The binder covers a largely helical surface of a 4-vinyl reductase (4VR) domain-containing protein from Actinomycetes. Two helical stretches of the target lay out a hydrophobic patch, with arginines along its rim and an acidic loop and strand to one side. The binder, a 90-residue miniprotein, meets this surface mainly with its first and fourth helices.

Target sequence: MTMQPMEVYRLWWLHDARWYQGVAKRFGQEVANEINAEALRFVATRVGKQVARAFAKPVNQADAKELAALFERCADIMFPNELRDGGVTALDEELLELTMRQNFAVVMVRMAGSLEGYQCPCTEIHAGWAEGLGVELSENRATGCLRHGDPQCRLLMRVAGTGE

Starting binder sequence: GERDRRRLRKLRMILDAMLVLAPDPEYDPMHDELEEIIRAGESGETSVDEAIRQFREAVEDFLDYLAERDPEAAREIREGFDEEKRDILN

A model of the two together, with the target as the first chain:
């Protein structure tokens, strides 16, 4: 059987979903949320290091558009855009916005009846990417969420110290 | 177009959620039917609107079957599906 990269990603999503729900059932959603975020931050840091290593120059010399592309590359490695339908854009010289119109984790927890107790790991993932890239964030927060009926998840990252 | 690709991806996310939430091999024929419906929409064998209609009907039938075995799970999944279903229609 020849598997496309996207099919492999989806199989690992099934694994992650089963783990989250299993932990939630046995130990509660608070524990499941903590473990989920911690694991994703760990992987995200490794991805950020890989992306930084492949960049043609030191990341501290990147402008906002280059930083947006680096964060988008991190996202594409972990969550291919076909599965999240979003992107990362520079809103100004230090502020980046990540958007997602689709989010499997939200679909999953909604159908499991566990939406209310779910905490999105997105800011932890972004912190991990930033850490791996060697970027300090002075702002890292959600401003829109599919969980709350917004048309997309929206997250802001303000970069501090990249001009050093 | 782009809207159609997004809607088909949502159907796959719902199928994946059903696989996670109703994993017993007894449900494999239902999972397979949902997969075939999505593939027909992706290939153009059916229109995306028709694939969505068939998918909705197949999920409702699946949930009716599941309700005989695990009524709590079926109820929760149906509630979540009703919300996702509205998304697909837009």
């Amino acid at each position: 059987m020849t598997m496309q990269p996207m099919e492999v990603y989806r199989l690992w999503w099934l694994h992650d979903a089963r783990w989250y729900q299993g932990v939630a059932k046995r130990f509660g959603q608070e524990v499941a949320n903590e473990i989920n975020a911690e694991a994703l931050r760990f992987v995200a840091t490794r991805v950020g290091k890989q992306v930084a290593r492949a960049f043609a120059k030191p990341v501290n010399q990147a402008d906002a558009k280059e930083l947006a592309a680096l964060f988008e590359r991190c996202a594409d490695i972990m969550f291919p855009n076909e599965l999240r339908d979003g992107g990362v854009t520079a809103l100004d010289e230090e502020l980046l916005e990540l958007t997602m119109r689709q989010n499997f984790a939200v679909v999953m927890v909604r159908m499991a009846g566990s939406l209310e107790g779910y905490q999105c790991p997105c800011t932890e993932i972004h912190a991990g990417w930033a850490e791996g890239l060697g970027v300090e964030l002075s702002e890292n927060r959600a401003t829109g969420c599919l969980r709350h009926g917004d048309p997309q998840c929206r997250l802001l990252m303000r970069v501090a110290g990249t001009g050093e | 177009g782009e809207r159609d690709r997004r809607r088909l991806r949502k159907l796959r996310m719902i199928l994946d959620a059903m696989l996670v939430l109703a994993p017993d091999p007894e449900y494999d024929p239902m999972h397979d039917e949902l997969e075939e419906i999505i593939r027909a929409g992706e290939s153009g064998e059916t229109s995306v609107d028709e694939a969505i209609r068939q998918f909705r009907e197949a999920v409702e039938d699946f949930l009716d079957y599941l309700a005989e075995r695990d009524p709590e799970a079926a109820r929760e999944i149906r509630e979540g599906f009703d919300e996702e279903k509205r998304d697909i229609l837009n």

All structures and outcomes here come from computation, and none has been measured experimentally. Each candidate is built on the working design, the best so far, and compared with it. Substitutions are always in the binder.

## Candidate 1: position 77

Ile77, in the fourth helix, goes to Met. The isoleucine only grazes the target's Met111. Predicted binding is improved, and this becomes the working design. Met77 packs against Met111, and their backbones form a hydrogen bond. The unbranched, flexible side chain probably settles onto this hydrophobic surface more easily.

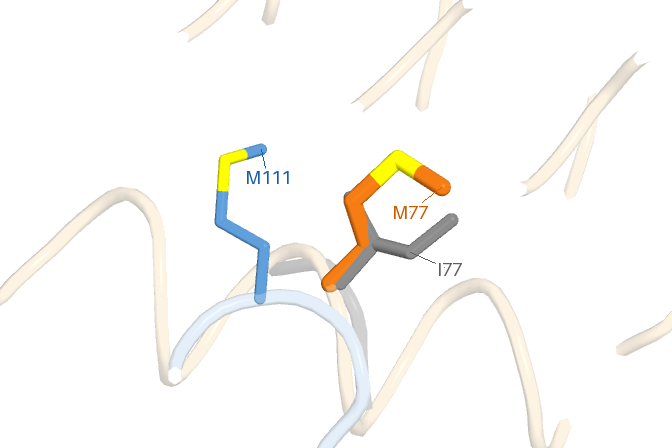
Ile77 to Met beside the target's Met111, with the old side chain in gray, the new one in orange and the target in blue. Each close-up shows one of several predicted models, with close polar atoms joined by dashes; the discussion ignores those that don't recur across predictions.

## Candidate 2: positions 6 and 77

Arg6 goes to Ile and Met77 to Asp. Arg6, in the first helix, packs against the target's Gln102 and makes a backbone hydrogen bond with it, while Met77 rests on Met111. The candidate comes out far behind in the prediction. Ile6 touches the target's Asp85 and Gln102 without the hydrogen bond, and Asp77 hardly reaches Met111. A short, charged side chain is plausibly a poor partner for methionine, but either substitution could be responsible.

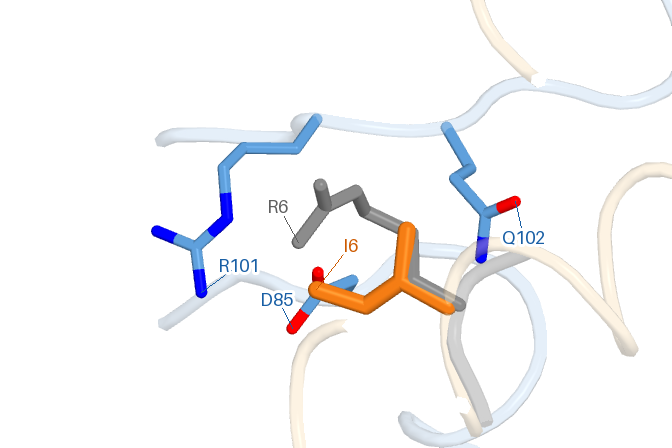
Arg6 to Ile, with the target's Asp85, Arg101 and Gln102.

## Candidate 3: positions 77 and 84

Met77, the partner of the target's Met111, goes to Ser, and Glu84 goes to Asp. Glu84 lies against the target's Val107 and Arg110 and forms a salt bridge with the arginine. Predicted binding is greatly reduced. Ser77 still touches Met111 and hydrogen-bonds to its backbone, while Asp84 keeps the salt bridge but loses the packing. Both side chains are shorter, so lost nonpolar contact is a likely cause, though their shares cannot be separated.

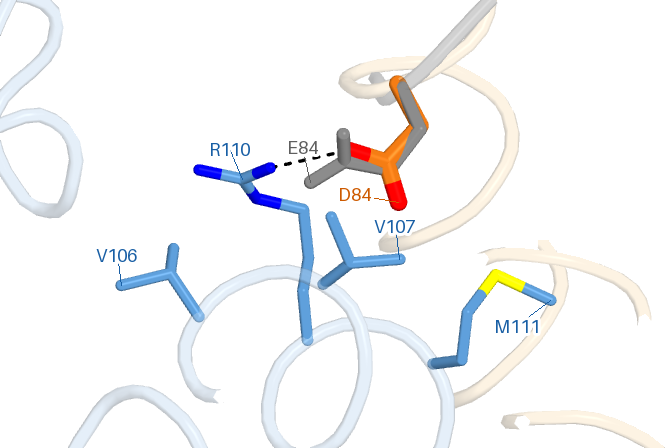
Glu84 to Asp, with the target's Val107, Arg110 and Met111.

## Candidate 4: position 12

Arg12 goes to Tyr in the first helix, where the arginine sits near the like charge of the target's Arg10. Predicted binding is essentially unchanged, and Arg12 stays. Tyr12 packs on Arg10 and the binder's second helix gains salt bridges, but binder Arg9 loses its bridge to the target's Asp85. These shifts may cancel out.

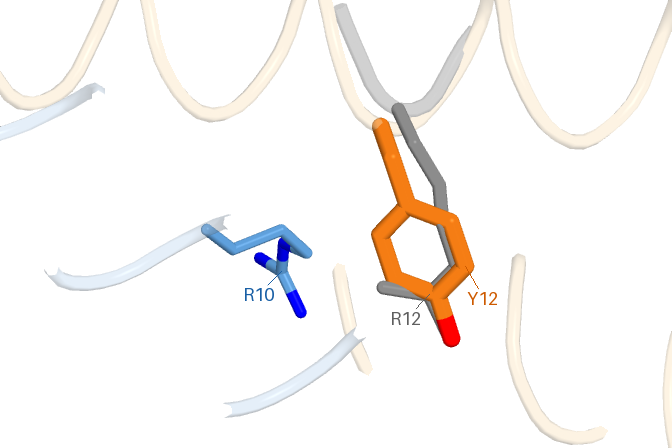
Arg12 to Tyr, next to the target's Arg10.

## Candidate 5: position 2

Glu2 goes to Tyr at the start of the first helix, where the glutamate lies near another acid, the target's Asp85. The prediction comes out about level, so Glu2 is kept. Tyr2 packs against Asp85 and hydrogen-bonds to it. A contact at the end of a helix may be too exposed or mobile to add much.

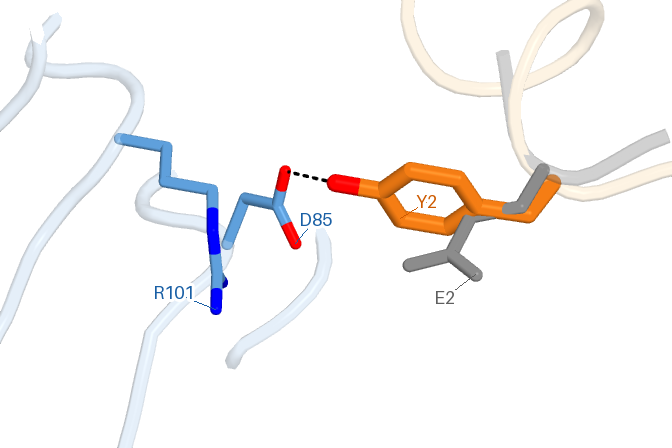
Glu2 to Tyr, with the target's Asp85 and Arg101.

## Candidate 6: position 83

Glu83, which leans on the target's Arg110 from the fourth helix, goes to Trp. This candidate falls behind in the prediction. Trp83 also packs on Arg110 and finds no further partner. The contacts do not explain the loss, though the large ring may be awkward to accommodate.

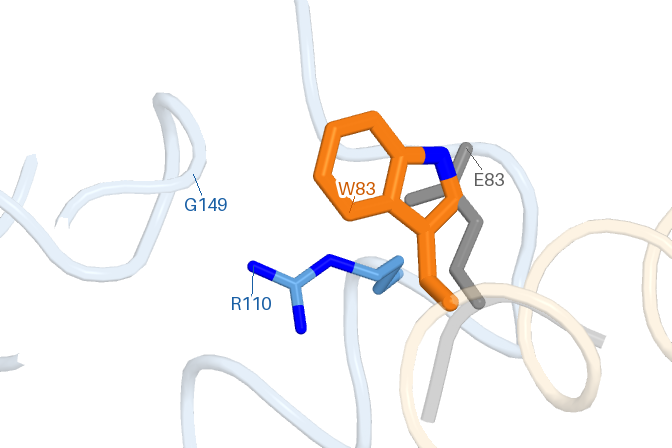
Glu83 to Trp, with the target's Arg110 and Gly149.

## Candidate 7: position 80

Gly80, in the fourth helix, goes to Ser. The glycine makes only glancing contact with the target's Arg110 and Met111. The candidate lands far behind, and the prediction cannot place the binder with confidence. There are thus no reliable new contacts to read, but the helix may pass too close to the target here to admit even a small side chain.

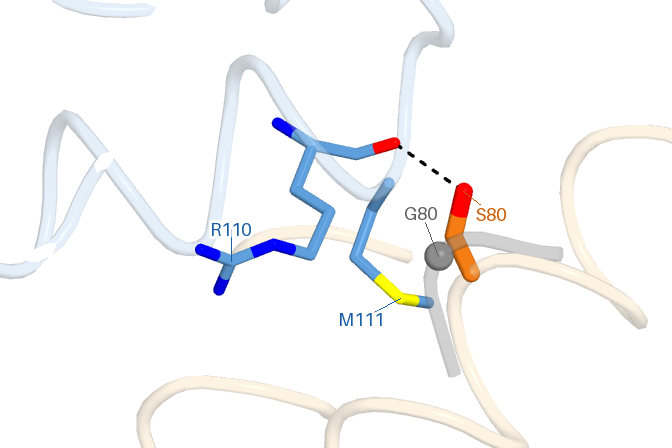
Gly80 to Ser, with the target's Arg110 and Met111.

## Candidate 8: position 16

Asp16 goes to Met in the first helix. The aspartate forms a salt bridge with the target's Arg10, hydrogen-bonds to Trp13, and packs against Trp13, Leu14 and Phe104. The candidate comes out ahead in the prediction and takes over as the working design. Met16 gives up the polar bonds and packs on the target's Arg10, Leu14, Leu83 and Phe104. This spot is largely hydrophobic, so filling it with a long nonpolar side chain is probably worth more than a salt bridge from a partly buried charge.

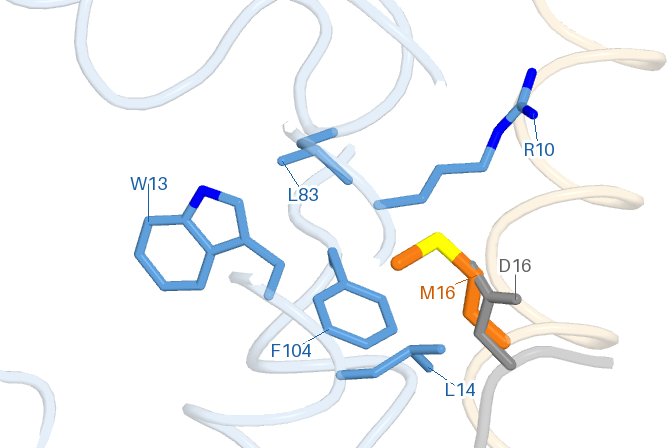
Asp16 to Met, among the target's Arg10, Trp13, Leu14, Leu83 and Phe104.

## Candidate 9: positions 21 and 84

Leu21 goes to Glu and Glu84 to Ser. Leu21, late in the first helix, sits against the target's Met108, Met111 and Ala112, while Glu84 engages Val107 and Arg110. Predicted binding is sharply reduced. Glu21 loses Met111 and places a charge against Met108 and Ala112, and Ser84 forfeits both salt bridge and packing. Both changes look unfavorable, but this pair alone cannot apportion the loss.

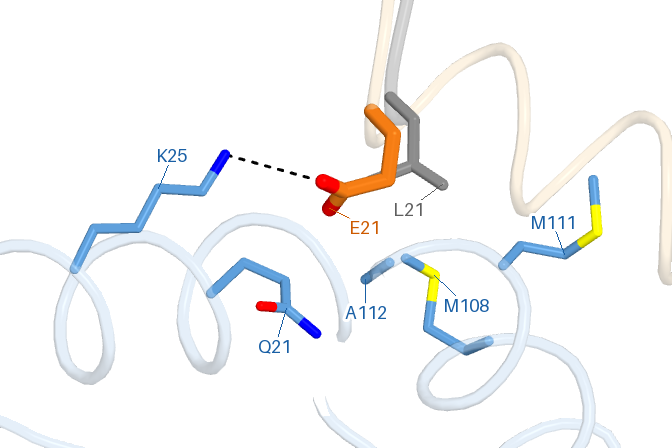
Leu21 to Glu, with the target's Gln21, Met108, Met111 and Ala112.

## Candidate 10: position 16

Met16 goes to Ile, replacing the side chain that spans the target's Arg10, Leu14, Leu83 and Phe104. The prediction puts this candidate behind. Ile16 keeps Phe104 and picks up Trp13 but loses the other partners. Hydrophobicity alone seems insufficient, since the shorter, branched isoleucine lacks methionine's reach.

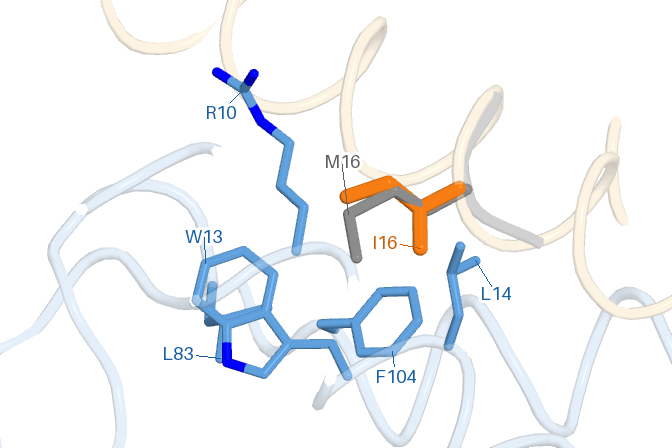
Met16 to Ile, among the target's Arg10, Trp13, Leu14, Leu83 and Phe104.

## Candidate 11: position 19

Leu19, which touches the target's Leu14 from the first helix, goes to Ile. Predicted binding stays much the same, and the working design keeps its leucine. Ile19 makes the same contact, suggesting that either shape serves here.

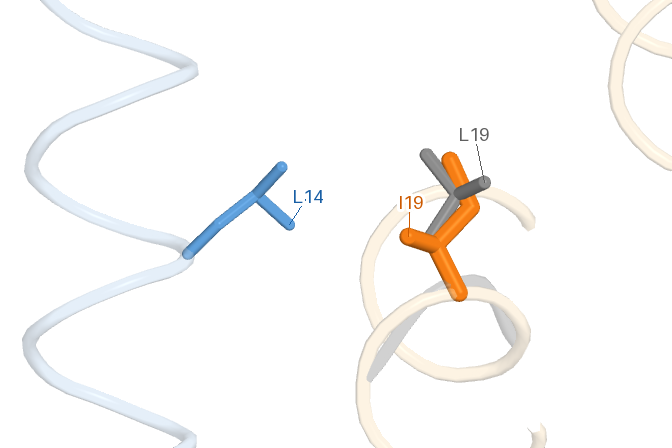
Leu19 to Ile, beside the target's Leu14.

## Candidate 12: position 84

Glu84 goes to Ser, this time alone, replacing the partner of the target's Val107 and Arg110. Predicted binding is reduced. Ser84 merely brushes Val107, presumably having neither the length to pack nor the charge to pair with Arg110. The loss is smaller than in candidate 9, which implies that Leu21 to Glu carries a cost of its own there.

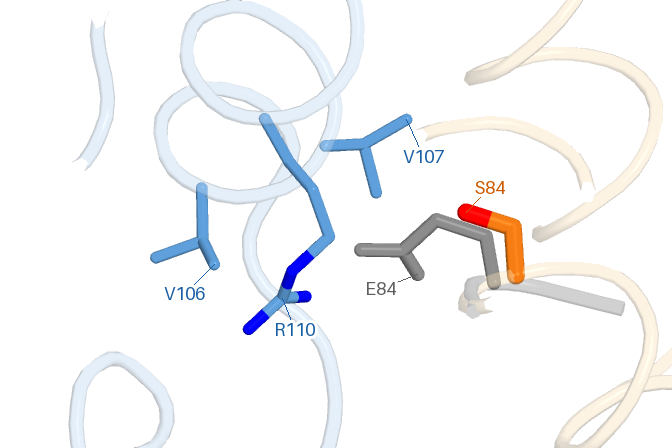
Glu84 to Ser, with the target's Val106, Val107 and Arg110.

## Candidate 13: positions 14 and 21

Ile14 goes to Leu and Leu21 to Trp. Both original residues pack on the target's Met111, and Leu21 also on Met108 and Ala112. The pair comes out far behind in the prediction. Leu14 in the binder adds a contact with the target's Val107, while Trp21 touches Gln21, Met111 and Ala112 and hydrogen-bonds to the Met108 backbone. Further along the helix, binder Met16 loses the target's Phe104. The bulky ring may shift the helix, although neither substitution is tested alone.

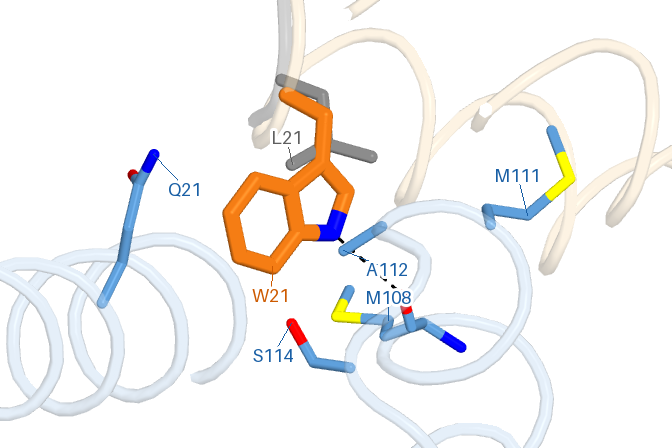
Leu21 to Trp, with the target's Gln21, Met108, Met111 and Ala112.

## Candidate 14: positions 76 and 83

Glu76 goes to Asn and Glu83 to Val, both in the fourth helix. Glu76 rests on the target's Gly113, and Glu83 on Arg110. Predicted binding is improved, and both substitutions enter the working design. Asn76 packs on Ala112 and Gly113 and hydrogen-bonds to the Ala112 backbone, while Val83 keeps the contact with Arg110. An amide suits the exposed backbone at the end of a target helix, and valine may fit where tryptophan is too large, but the gain can be credited only to the pair.

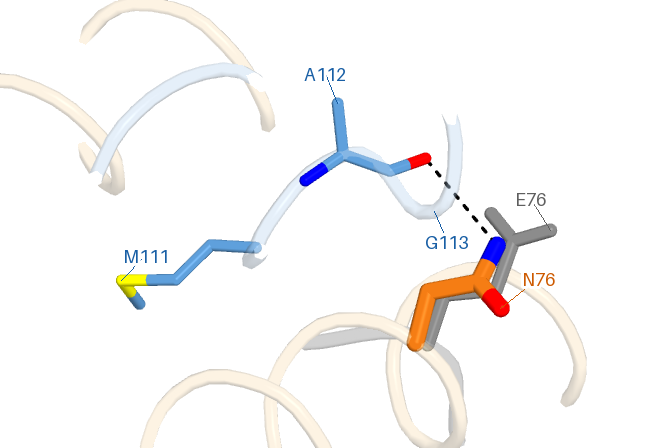
Glu76 to Asn, with the target's Met111, Ala112 and Gly113.

## Candidate 15: position 9

Arg9 goes to Glu in the first helix. The arginine forms a salt bridge with the target's Asp85, hydrogen-bonds to Gln102 and the Asn81 backbone, and packs on Glu82 and Asp85. This candidate trails in the prediction. Glu9 pairs instead with the target's Arg10 and touches Leu83. That new salt bridge apparently cannot replace the network that a long, positive side chain makes with this acidic edge.

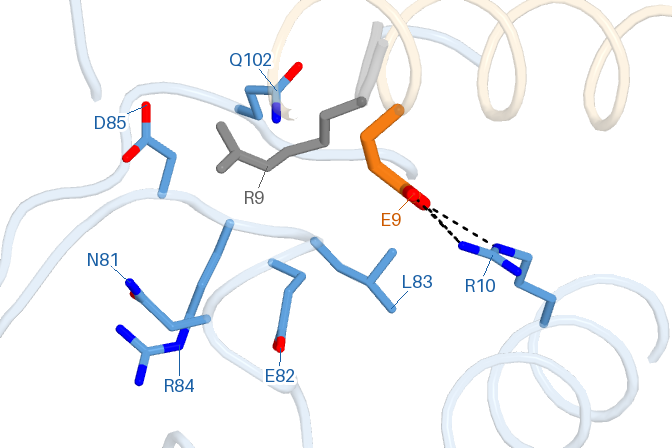
Arg9 to Glu, with the target's Arg10, Asn81, Glu82, Leu83, Asp85 and Gln102.

## Candidate 16: positions 9 and 21

Arg9 goes to Gln and Leu21 to Phe. Arg9 holds the network around the target's Asp85, and Leu21 sits on Met108, Met111 and Ala112. The prediction places the candidate far behind. Gln9 retains Glu82 and the hydrogen bond to Gln102 but loses Asn81 and Asp85, the latter now pairing with binder Arg6. Phe21 trades the target's Met111 for Gln21, and binder Met16 loses Leu83. The missing charge and the larger ring may both contribute.

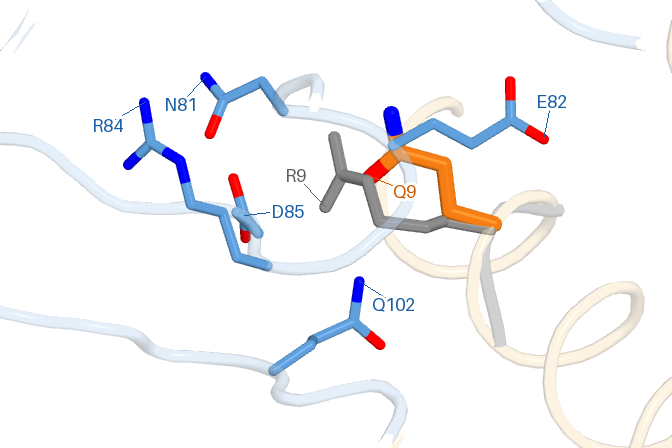
Arg9 to Gln, with the target's Asn81, Glu82, Asp85 and Gln102.

## What the target wants

The best design overall is candidate 14, carrying Asp16 to Met, Glu76 to Asn, Met in place of Ile77, and Glu83 to Val. It comes out far ahead of the starting binder in the prediction, and its interface is modelled with confidence.

Final binder sequence: GERDRRRLRKLRMILMAMLVLAPDPEYDPMHDELEEIIRAGESGETSVDEAIRQFREAVEDFLDYLAERDPEAARNMREGFDVEKRDILN

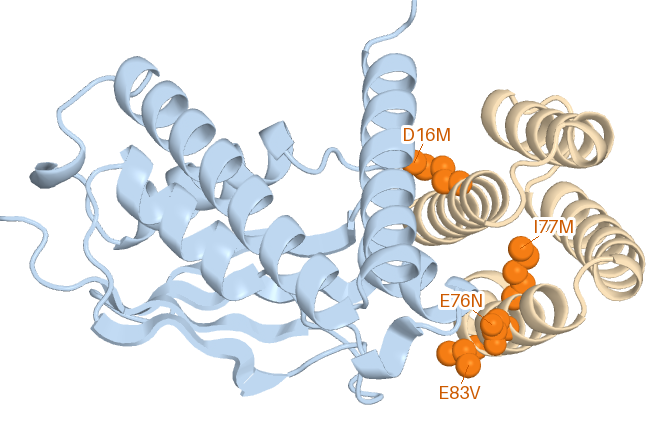
The final complex, with the target in pale blue, the binder in pale orange and the side chains that differ from the start as orange spheres.

The predictions favor a nonpolar center with flexible side chains. Methionine is preferred at binder position 16, reaching the target's Leu14, Leu83 and Phe104, and at 77, against Met111. Binder Met13, Ile14, Ala17 and Val20 cover much of the remaining patch, though none is varied alone. Leucine is the safest choice at 21, where charged and aromatic replacements all belong to candidates far behind, always alongside a second substitution.

At the rim, the predictions favor long, complementary charges: binder Arg9 toward the target's Asp85, and binder Glu84 across Val107 to Arg110. Asn76 and Val83 are favored as a pair, and position 80 is best left as glycine. Position 19 accepts leucine or isoleucine, and removing the like charges at 2 and 12 with tyrosine brings no clear predicted gain. The choices to avoid are charge on the hydrophobic patch, shorter side chains at 16 and 84, an acid at 9, and bulky rings at 83 and probably 21.